Student: The target is dUTP diphosphatase from the Parcubacteria group: MRVHLTRLSPDVPLPQYETPGAVAFDLAVAETVTVAAYQIARLRTGLIVAPPPGFALVIAPRSSAPVKRGLSFPHGIGIVDQDFCGPDDELKLQVYNFTDQPVTIQKGERIAQGMFVPIERAEWQESPPAASSRGGFGSTDTVPLIKG

The starting minibinder is: GMYYYMRLPVKFVEVPAKHNSDFKDATFEEAKEIEQELLDNIRKQLPDAESVEGSIEREGDDLYLRVFTRYKN

Backbone model:
Amino acid sequence: MRVHLTRLSPDVPLPQYETPGAVAFDLAVAETVTVAAYQIARLRTGLIVAPPPGFALVIAPRSSAPVKRGLSFPHGIGIVDQDFCGPDDELKLQVYNFTDQPVTIQKGERIAQGMFVPIERAEWQESPPAASSRGGFGSTDTVPLIKG
Amino acid sequence: GMYYYMRLPVKFVEVPAKHNSDFKDATFEEAKEIEQELLDNIRKQLPDAESVEGSIEREGDDLYLRVFTRYKN
């Protein structure tokens, strides 16, 4: 799948899938930063990424590095809309330092991952609730009471 | 836009100086009383956020500040 991407400087690496079976690509920080104890911060990636039509970009923590450093996306994700791709729409990684010590993240350190997920936008059709949970009754205009 | 959803343990969220006593043992009601102060402190840390919304929630014996942040195009 082709994805449009802008690097904000020539030393920003292109994201890579770590293995042939990886479903998510790694995201690295673009500059060294120290996050104070118990603070939230937004970390630069140096990237603007446009999800193609029909896809969202989902950002999640990497399983291996942030926990050992006391950084966390505590039970959260980032979601990037398809139109978040203008000149000021740099992807930034929102992190929380859950420790009582400062945490320094080095330039080039891969602390998050991104994944493109196919999506459908809904066209709403209002209706009364179904007669029972998880059943064949999605429309209520003329659901016959059968049967005896 | 770009959105983040996070949960922050209340005992680790920085509180304003007038509440700078140890907040580790706060009850749900005590945390709810300062919920907006906690959210205001997060807004100061994220000055480019279009909105920061949240609420105190309970999970077992632990209290969390649920936070939803939005960044506009």
């Amino acid at each position: 799948m082709r994805v449009h991407l802008t690097r904000l400087s020539p030393d920003v690496p292109l994201p890579q899938y770590e293995t042939p079976g990886a479903v998510a690509f790694d995201l690295a920080v673009a500059e060294t930063v120290t996050v104070a104890a118990y603070q939230i911060a937004r970390l630069r990636t140096g990237l603007i990424v446009a999800p193609p039509p029909g896809f969202a970009l989902v950002i999640a923590p990497r399983s291996s590095a942030p926990v050992k450093r006391g950084l966390s996306f505590p039970h959260g994700i980032g979601i990037v809309d398809q139109d978040f791709c203008g000149p000021d729409d740099e992807l930034k990684l929102q992190v929380y330092n859950f420790t009582d010590q400062p945490v320094t993240i080095q330039k080039g350190e891969r602390i998050a991952q991104g994944m493109f997920v196919p999506i459908e936008r809904a066209e709403w059709q209002e209706s009364p609730p179904a007669a029972s949970s998880r059943g064949g009754f999605g429309s209520t205009d003329t659901v016959p009471l059968i049967k005896g | 836009g770009m959105y983040y959803y996070m949960r922050l343990p209340v005992k680790f969220v920085e509180v304003p100086a007038k509440h700078n006593s140890d907040f580790k043992d706060a009850t749900f009601e005590e945390a709810k009383e300062i919920e907006q102060e906690l959210l205001d402190n997060i807004r100061k840390q994220l000055p480019d956020a279009e909105s920061v919304e949240g609420s105190i929630e309970r999970e077992g014996d632990d209290l969390y500040l649920r936070v939803f942040t939005r960044y506009k195009n």

Tutor: All the structures and binding effects here come from computation rather than experiment.

Student: What does Y5F+N73H do?

Tutor: This mutant is predicted to bind more tightly and becomes the reference, the design to beat. In strand 1, Phe5 keeps the backbone hydrogen bond to the target's Ile77. At the binder's tail, Asn73 met the target's Asp83 and Phe84, whereas His73 packs against Asp88 and hydrogen-bonds to Asp89. Histidine may suit that acidic loop, though neither swap is tested alone.

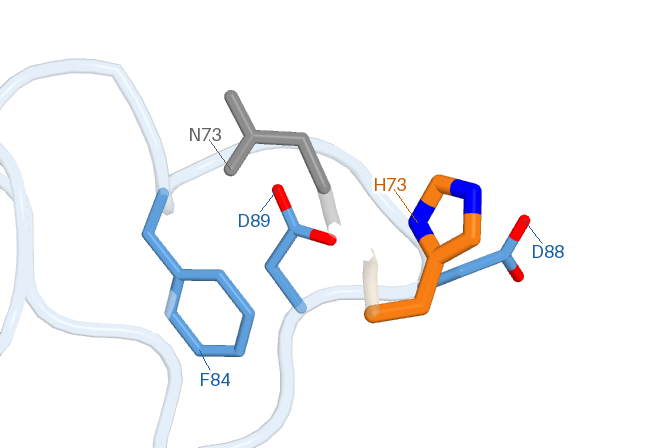
N73H near the target's Phe84, Asp88 and Asp89, with the old binder overlaid on the new pose, the old side chain gray, the new one orange and target residues blue. Only one of the repeated predictions is pictured each time, with dashes for its possible hydrogen bonds; the text counts only contacts that most of the models share.

Student: And M6I+F12M+L46Y?

Tutor: Predicted binding is much weaker, with no reliable placement of the binder. Met6 lay against the target's Ile40, Pro74 and Gln94, Phe12 against Tyr38, and Leu46 against Ile40 and Ala41. Three hydrophobic contacts change shape together, so the cause is unclear.

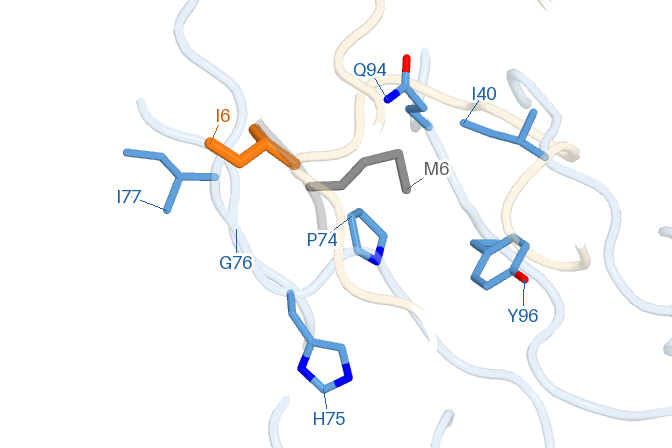
M6I overlaid on the earlier pose, near the target's Ile40, Pro74 and Gln94.

Student: What about Y4W+V13P+E14M?

Tutor: It is predicted to bind about as tightly as the reference, which stays. Trp4 loses tyrosine's hydrogen bond to the target's Lys92 backbone but reaches Ile59. Pro13 settles against the target's Tyr38, while Met14 gives up glutamate's hydrogen bond to Gln39. Gains and losses may cancel.

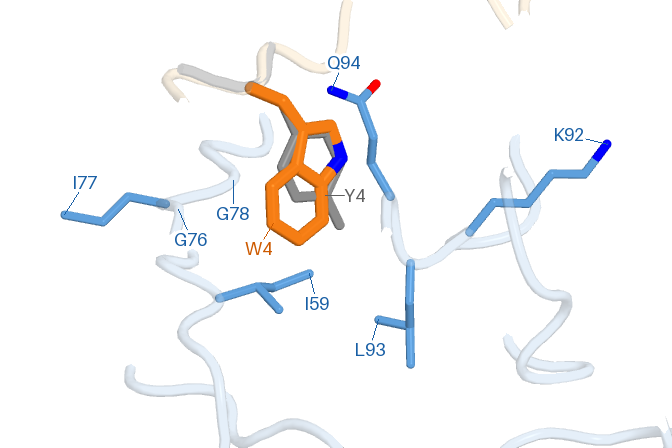
Y4W among the target's Ile59, Ile77, Lys92 and Leu93.

Student: How does E37V fare?

Tutor: It is predicted to bind more weakly. Neither side chain at this helix 2 position has a lasting contact with the target, so the contacts offer no explanation.

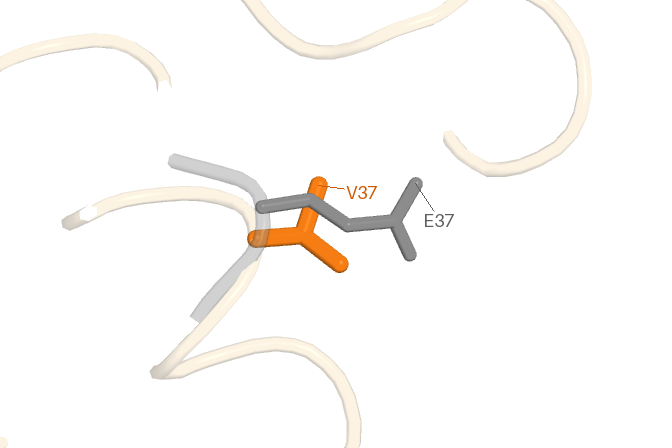
E37V, with no target residue close enough to draw.

Student: What happens with M2K+L8F?

Tutor: The mutant is expected to bind far more weakly, and its pose is uncertain. Met2 rested on the target's Val80, Phe84 and Leu91, and Leu8 on Tyr96. Putting a charge into Met2's greasy patch is plausibly costly, but the bulkier Phe8 could also contribute.

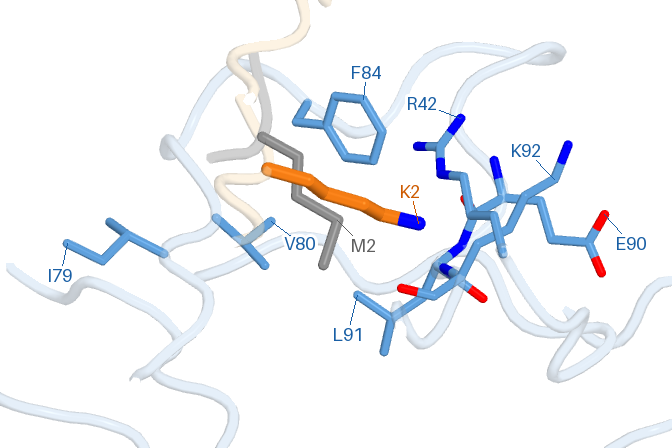
M2K overlaid on the earlier pose, near the target's Val80, Phe84 and Leu91.

Student: And Y4W+E14M?

Tutor: This pair is predicted to bind more weakly. Trp4 again reaches the target's Ile59, and the hydrogen bonds to Lys92 and Gln39 again disappear. Only Pro13 separates this from the earlier triple mutant, so its contact with the target's Tyr38 may have compensated there.

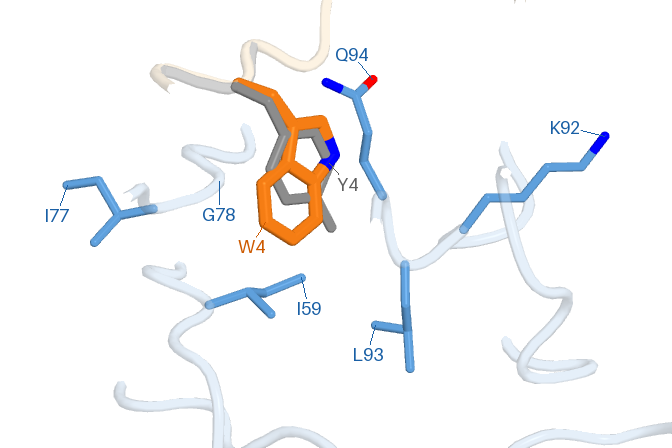
Y4W beside the target's Ile59, Gly78 and Lys92.

Student: What of Y3F+Y4D+Y71R?

Tutor: Much weaker binding is predicted, without a dependable pose. The binder's three tyrosines hydrogen-bonded to the target's Asp81, Lys92 and Gln94, respectively. Aspartate also puts a charge where Tyr4 covered the target's Ile77 and Leu93, and Arg71 could repel the target's Arg42. Any of these might hurt.

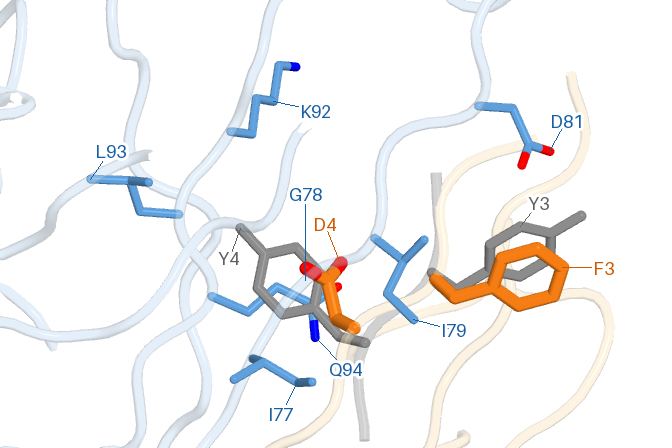
Y4D and Y3F near the target's Ile77, Asp81 and Leu93.

Student: How about Y3F+Y4H?

Tutor: It too is predicted to bind much more weakly. Phe3 keeps the backbone pairing with the target's Ile79 but has no hydroxyl for Asp81. His4 still bonds to the target's Lys92 and touches Gln94, yet loses Ile77, Gly78 and Leu93. That hydrogen bond apparently cannot make up for the losses.

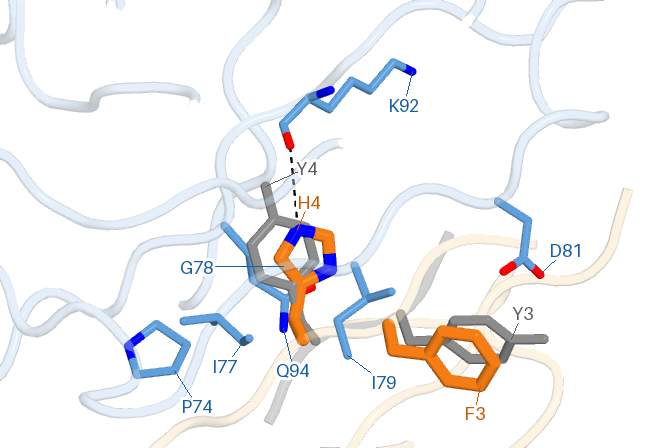
Y4H and Y3F near the target's Ile77, Ile79, Asp81 and Lys92.

Student: What does M6F+F12E+H73N give?

Tutor: Binding is modelled as far weaker, and no pose is trustworthy. A rigid ring replaces flexible Met6 beside the target's Pro74, a charge replaces Phe12 against Tyr38, and the histidine that bonded to Asp89 goes. Their effects cannot be separated.

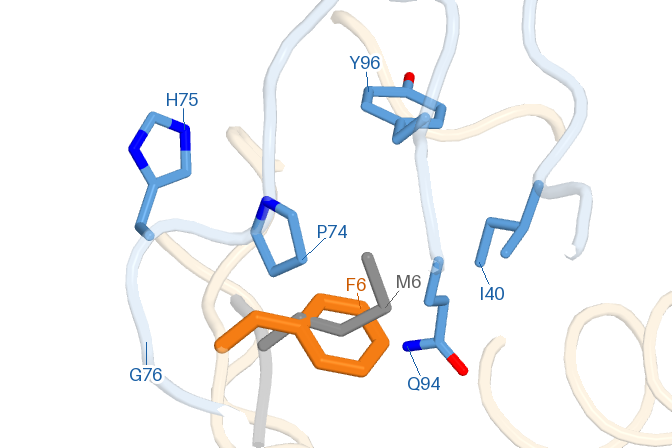
M6F near the target's Ile40, Pro74 and Gln94.

Student: And Y4F+F5D+H73N?

Tutor: This mutant is predicted to bind much more weakly, again with no credible pose. Phe4 lacks the hydroxyl for the target's Lys92, and His73 is lost. Aspartate also favors strands poorly, so Asp5 may disturb the pairing with the target's Ile77.

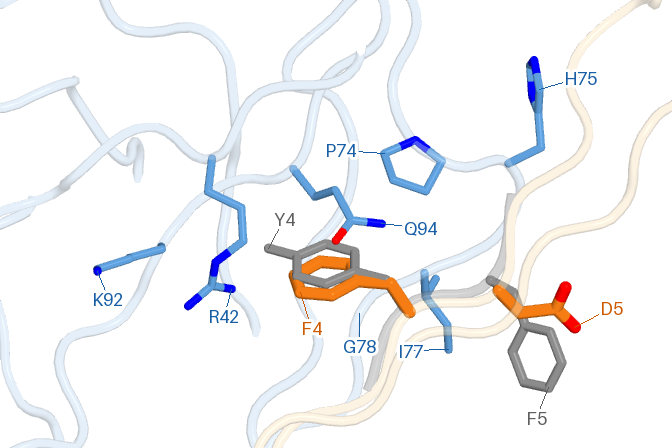
Y4F and F5D near the target's His75, Ile77 and Lys92.

Student: What about Y4W+E14M+R66D?

Tutor: It is predicted to bind more tightly, and all three swaps enter the reference. Trp4 packs against the target's Ile59, Ile77, Gly78, Leu93 and Gln94, while the binder's Met6 gains Val95 and its Val15 gains Tyr38. Since Y4W+E14M alone was unfavorable, R66D makes the difference in this background. Position 66, in strand 3, has no steady contact with the target either way, so an indirect effect through charge or fold is possible.

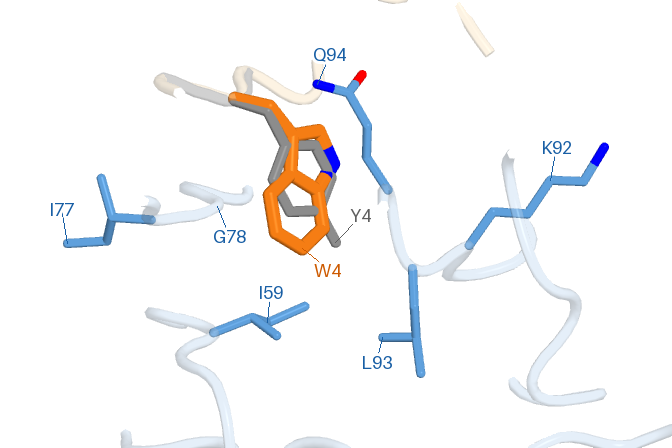
Y4W against the target's Ile59, Ile77, Leu93 and Gln94.

Student: How does F5Y+F12L+H73N compare?

Tutor: The prediction is weaker binding. Tyr5 adds contact with the target's His75, but Leu12 only grazes Tyr38, Tyr96 and Phe98, where Phe12 packed, and Asn73 loses the bond to Asp89. That aromatic cluster may prefer a ring, though the tail swap could matter too.

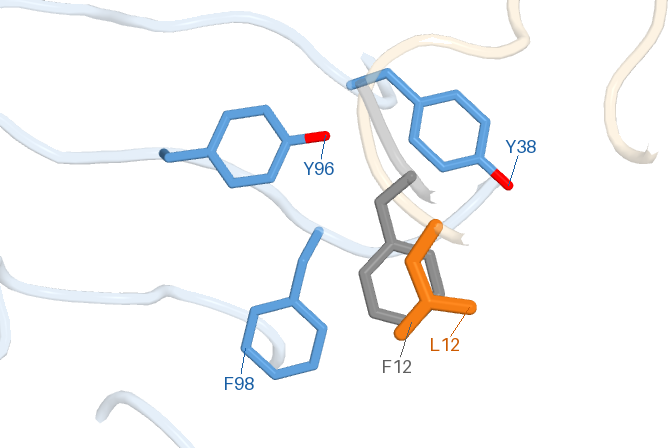
F12L beside the target's Tyr38, Tyr96 and Phe98.

Student: What does I42F do?

Tutor: The mutant is predicted to bind more tightly and takes over as the reference. In helix 2, Ile42 only brushed the target's Ile40, whereas Phe42 packs against both Ile40 and Tyr96. The larger ring probably fills spare room, even though the binder's Phe12 loses some packing.

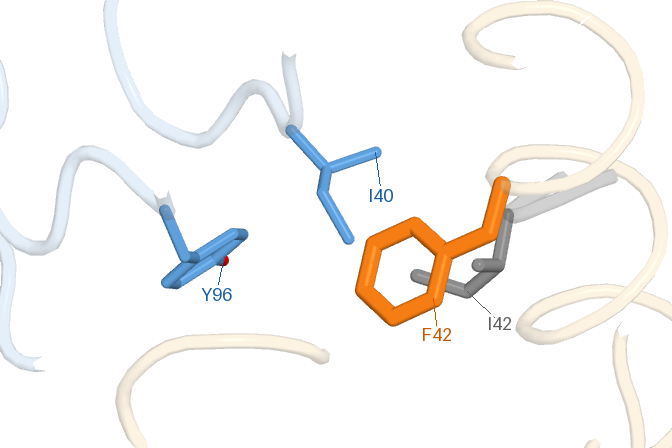
I42F beside the target's Ile40 and Tyr96.

Student: And V13P+V52I+V67L?

Tutor: Predicted binding is essentially unchanged, so the reference stands. Pro13 again meets the target's Tyr38, Leu67 skims Ile40, and Ile52 makes no lasting contact. The binder's Leu8 and Pro9 lose the target's Phe98, perhaps offsetting the gains.

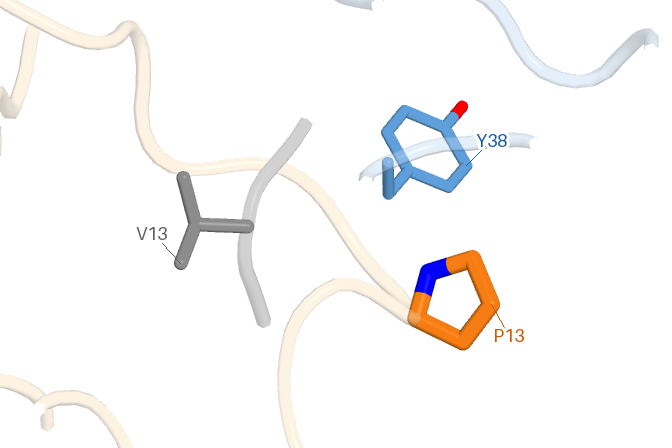
V13P near the target's Tyr38, with the old binder overlaid on the new pose.

Student: What about F23Y+E37V+V67L?

Tutor: Tighter binding is predicted, making this the reference. Tyr23 and Leu67 only lightly touch the target's Tyr38 and Ile40, respectively, and Val37 stays out of contact. The binder's Phe12 regains its packing on the target's Tyr38 and Tyr96, which suggests a subtle repositioning. No single swap can be credited, and E37V was unfavorable alone in an earlier background.

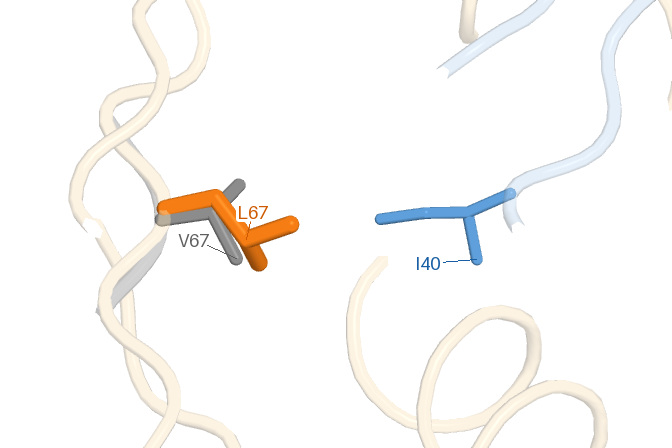
V67L near the target's Ile40.

Student: How does M2L fare?

Tutor: It is predicted to bind far more weakly. Met2 spanned the target's Val80 and Phe84, but Leu2 keeps only Phe84, and the binder's Tyr3, Phe12 and His73 each lose a packing contact. Leucine is hydrophobic too, so methionine's length and flexibility seem to matter.

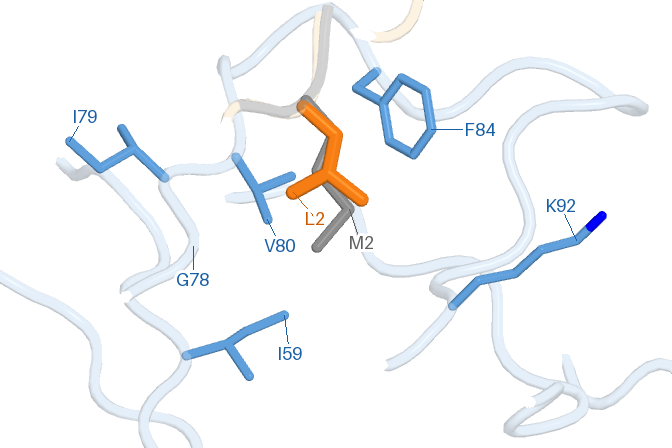
M2L near the target's Val80 and Phe84.

Student: And Y71L?

Tutor: Predicted binding is much weaker. In strand 3, Tyr71 packed against the target's Arg42 and hydrogen-bonded to Gln94. Leu71 keeps Arg42 and adds Phe84 but cannot make that bond, and the binder's Phe12 loses packing too. New contacts elsewhere apparently fail to replace what the ring and hydroxyl provided.

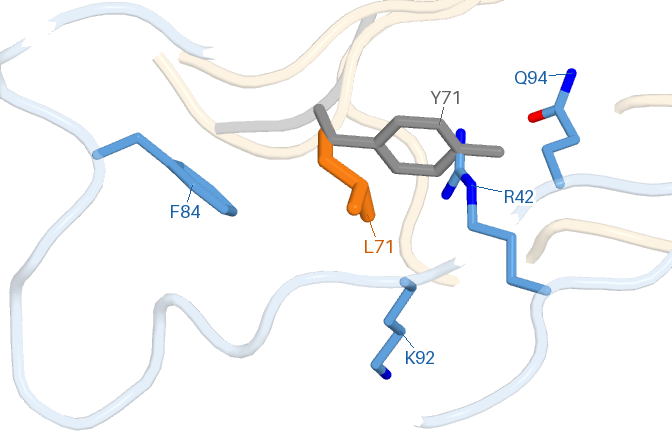
Y71L among the target's Arg42, Phe84 and Gln94.

Student: Which design comes out best overall?

Tutor: The one carrying Y4W+Y5F+E14M+F23Y+E37V+I42F+R66D+V67L+N73H. It is predicted to bind much more tightly than the start, with a confidently modelled interface.

Its sequence is: GMYWFMRLPVKFVMVPAKHNSDYKDATFEEAKEIEQVLLDNFRKQLPDAESVEGSIEREGDDLYLDLFTRYKH

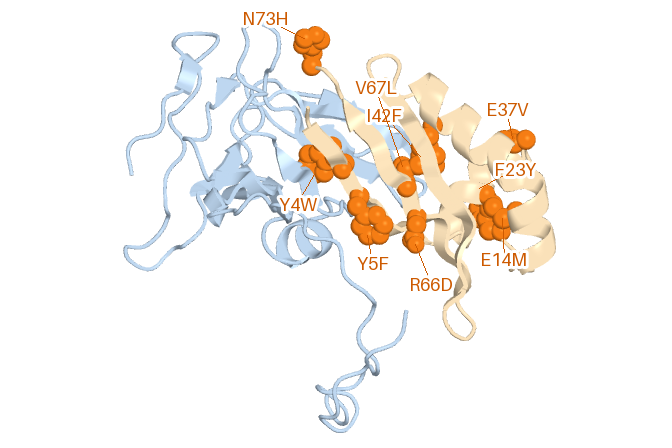
The final complex, with the target pale blue, the binder pale orange and side chains that differ from the start as orange spheres.

Student: So what does this target want from a binder?

Tutor: The predictions favor a first strand whose backbone pairs with the target's Ile77, Ile79 and Asp81. Along it, they favor Met2 reaching the target's Val80 and Phe84, Tyr3 bonding to Asp81, a large aromatic at position 4 covering Ile77 and Leu93, and flexible Met6 beside Pro74. Phenylalanines at binder positions 12 and 42 suit the target's patch of Tyr38, Ile40, Tyr96 and Phe98. The binder's Tyr71 supplies a ring for the target's Arg42 and a hydroxyl for Gln94, and its His73 meets Asp88 and Asp89.

The clearest changes to avoid are leucine at binder positions 2 and 71. The predictions also disfavor charges at positions 2, 4, 5 and 12 and smaller side chains at 4 and 12, though that evidence comes from combined swaps. Binder positions away from the interface, such as 37 and 66, can shift predicted binding too, so each needs judging in its own background.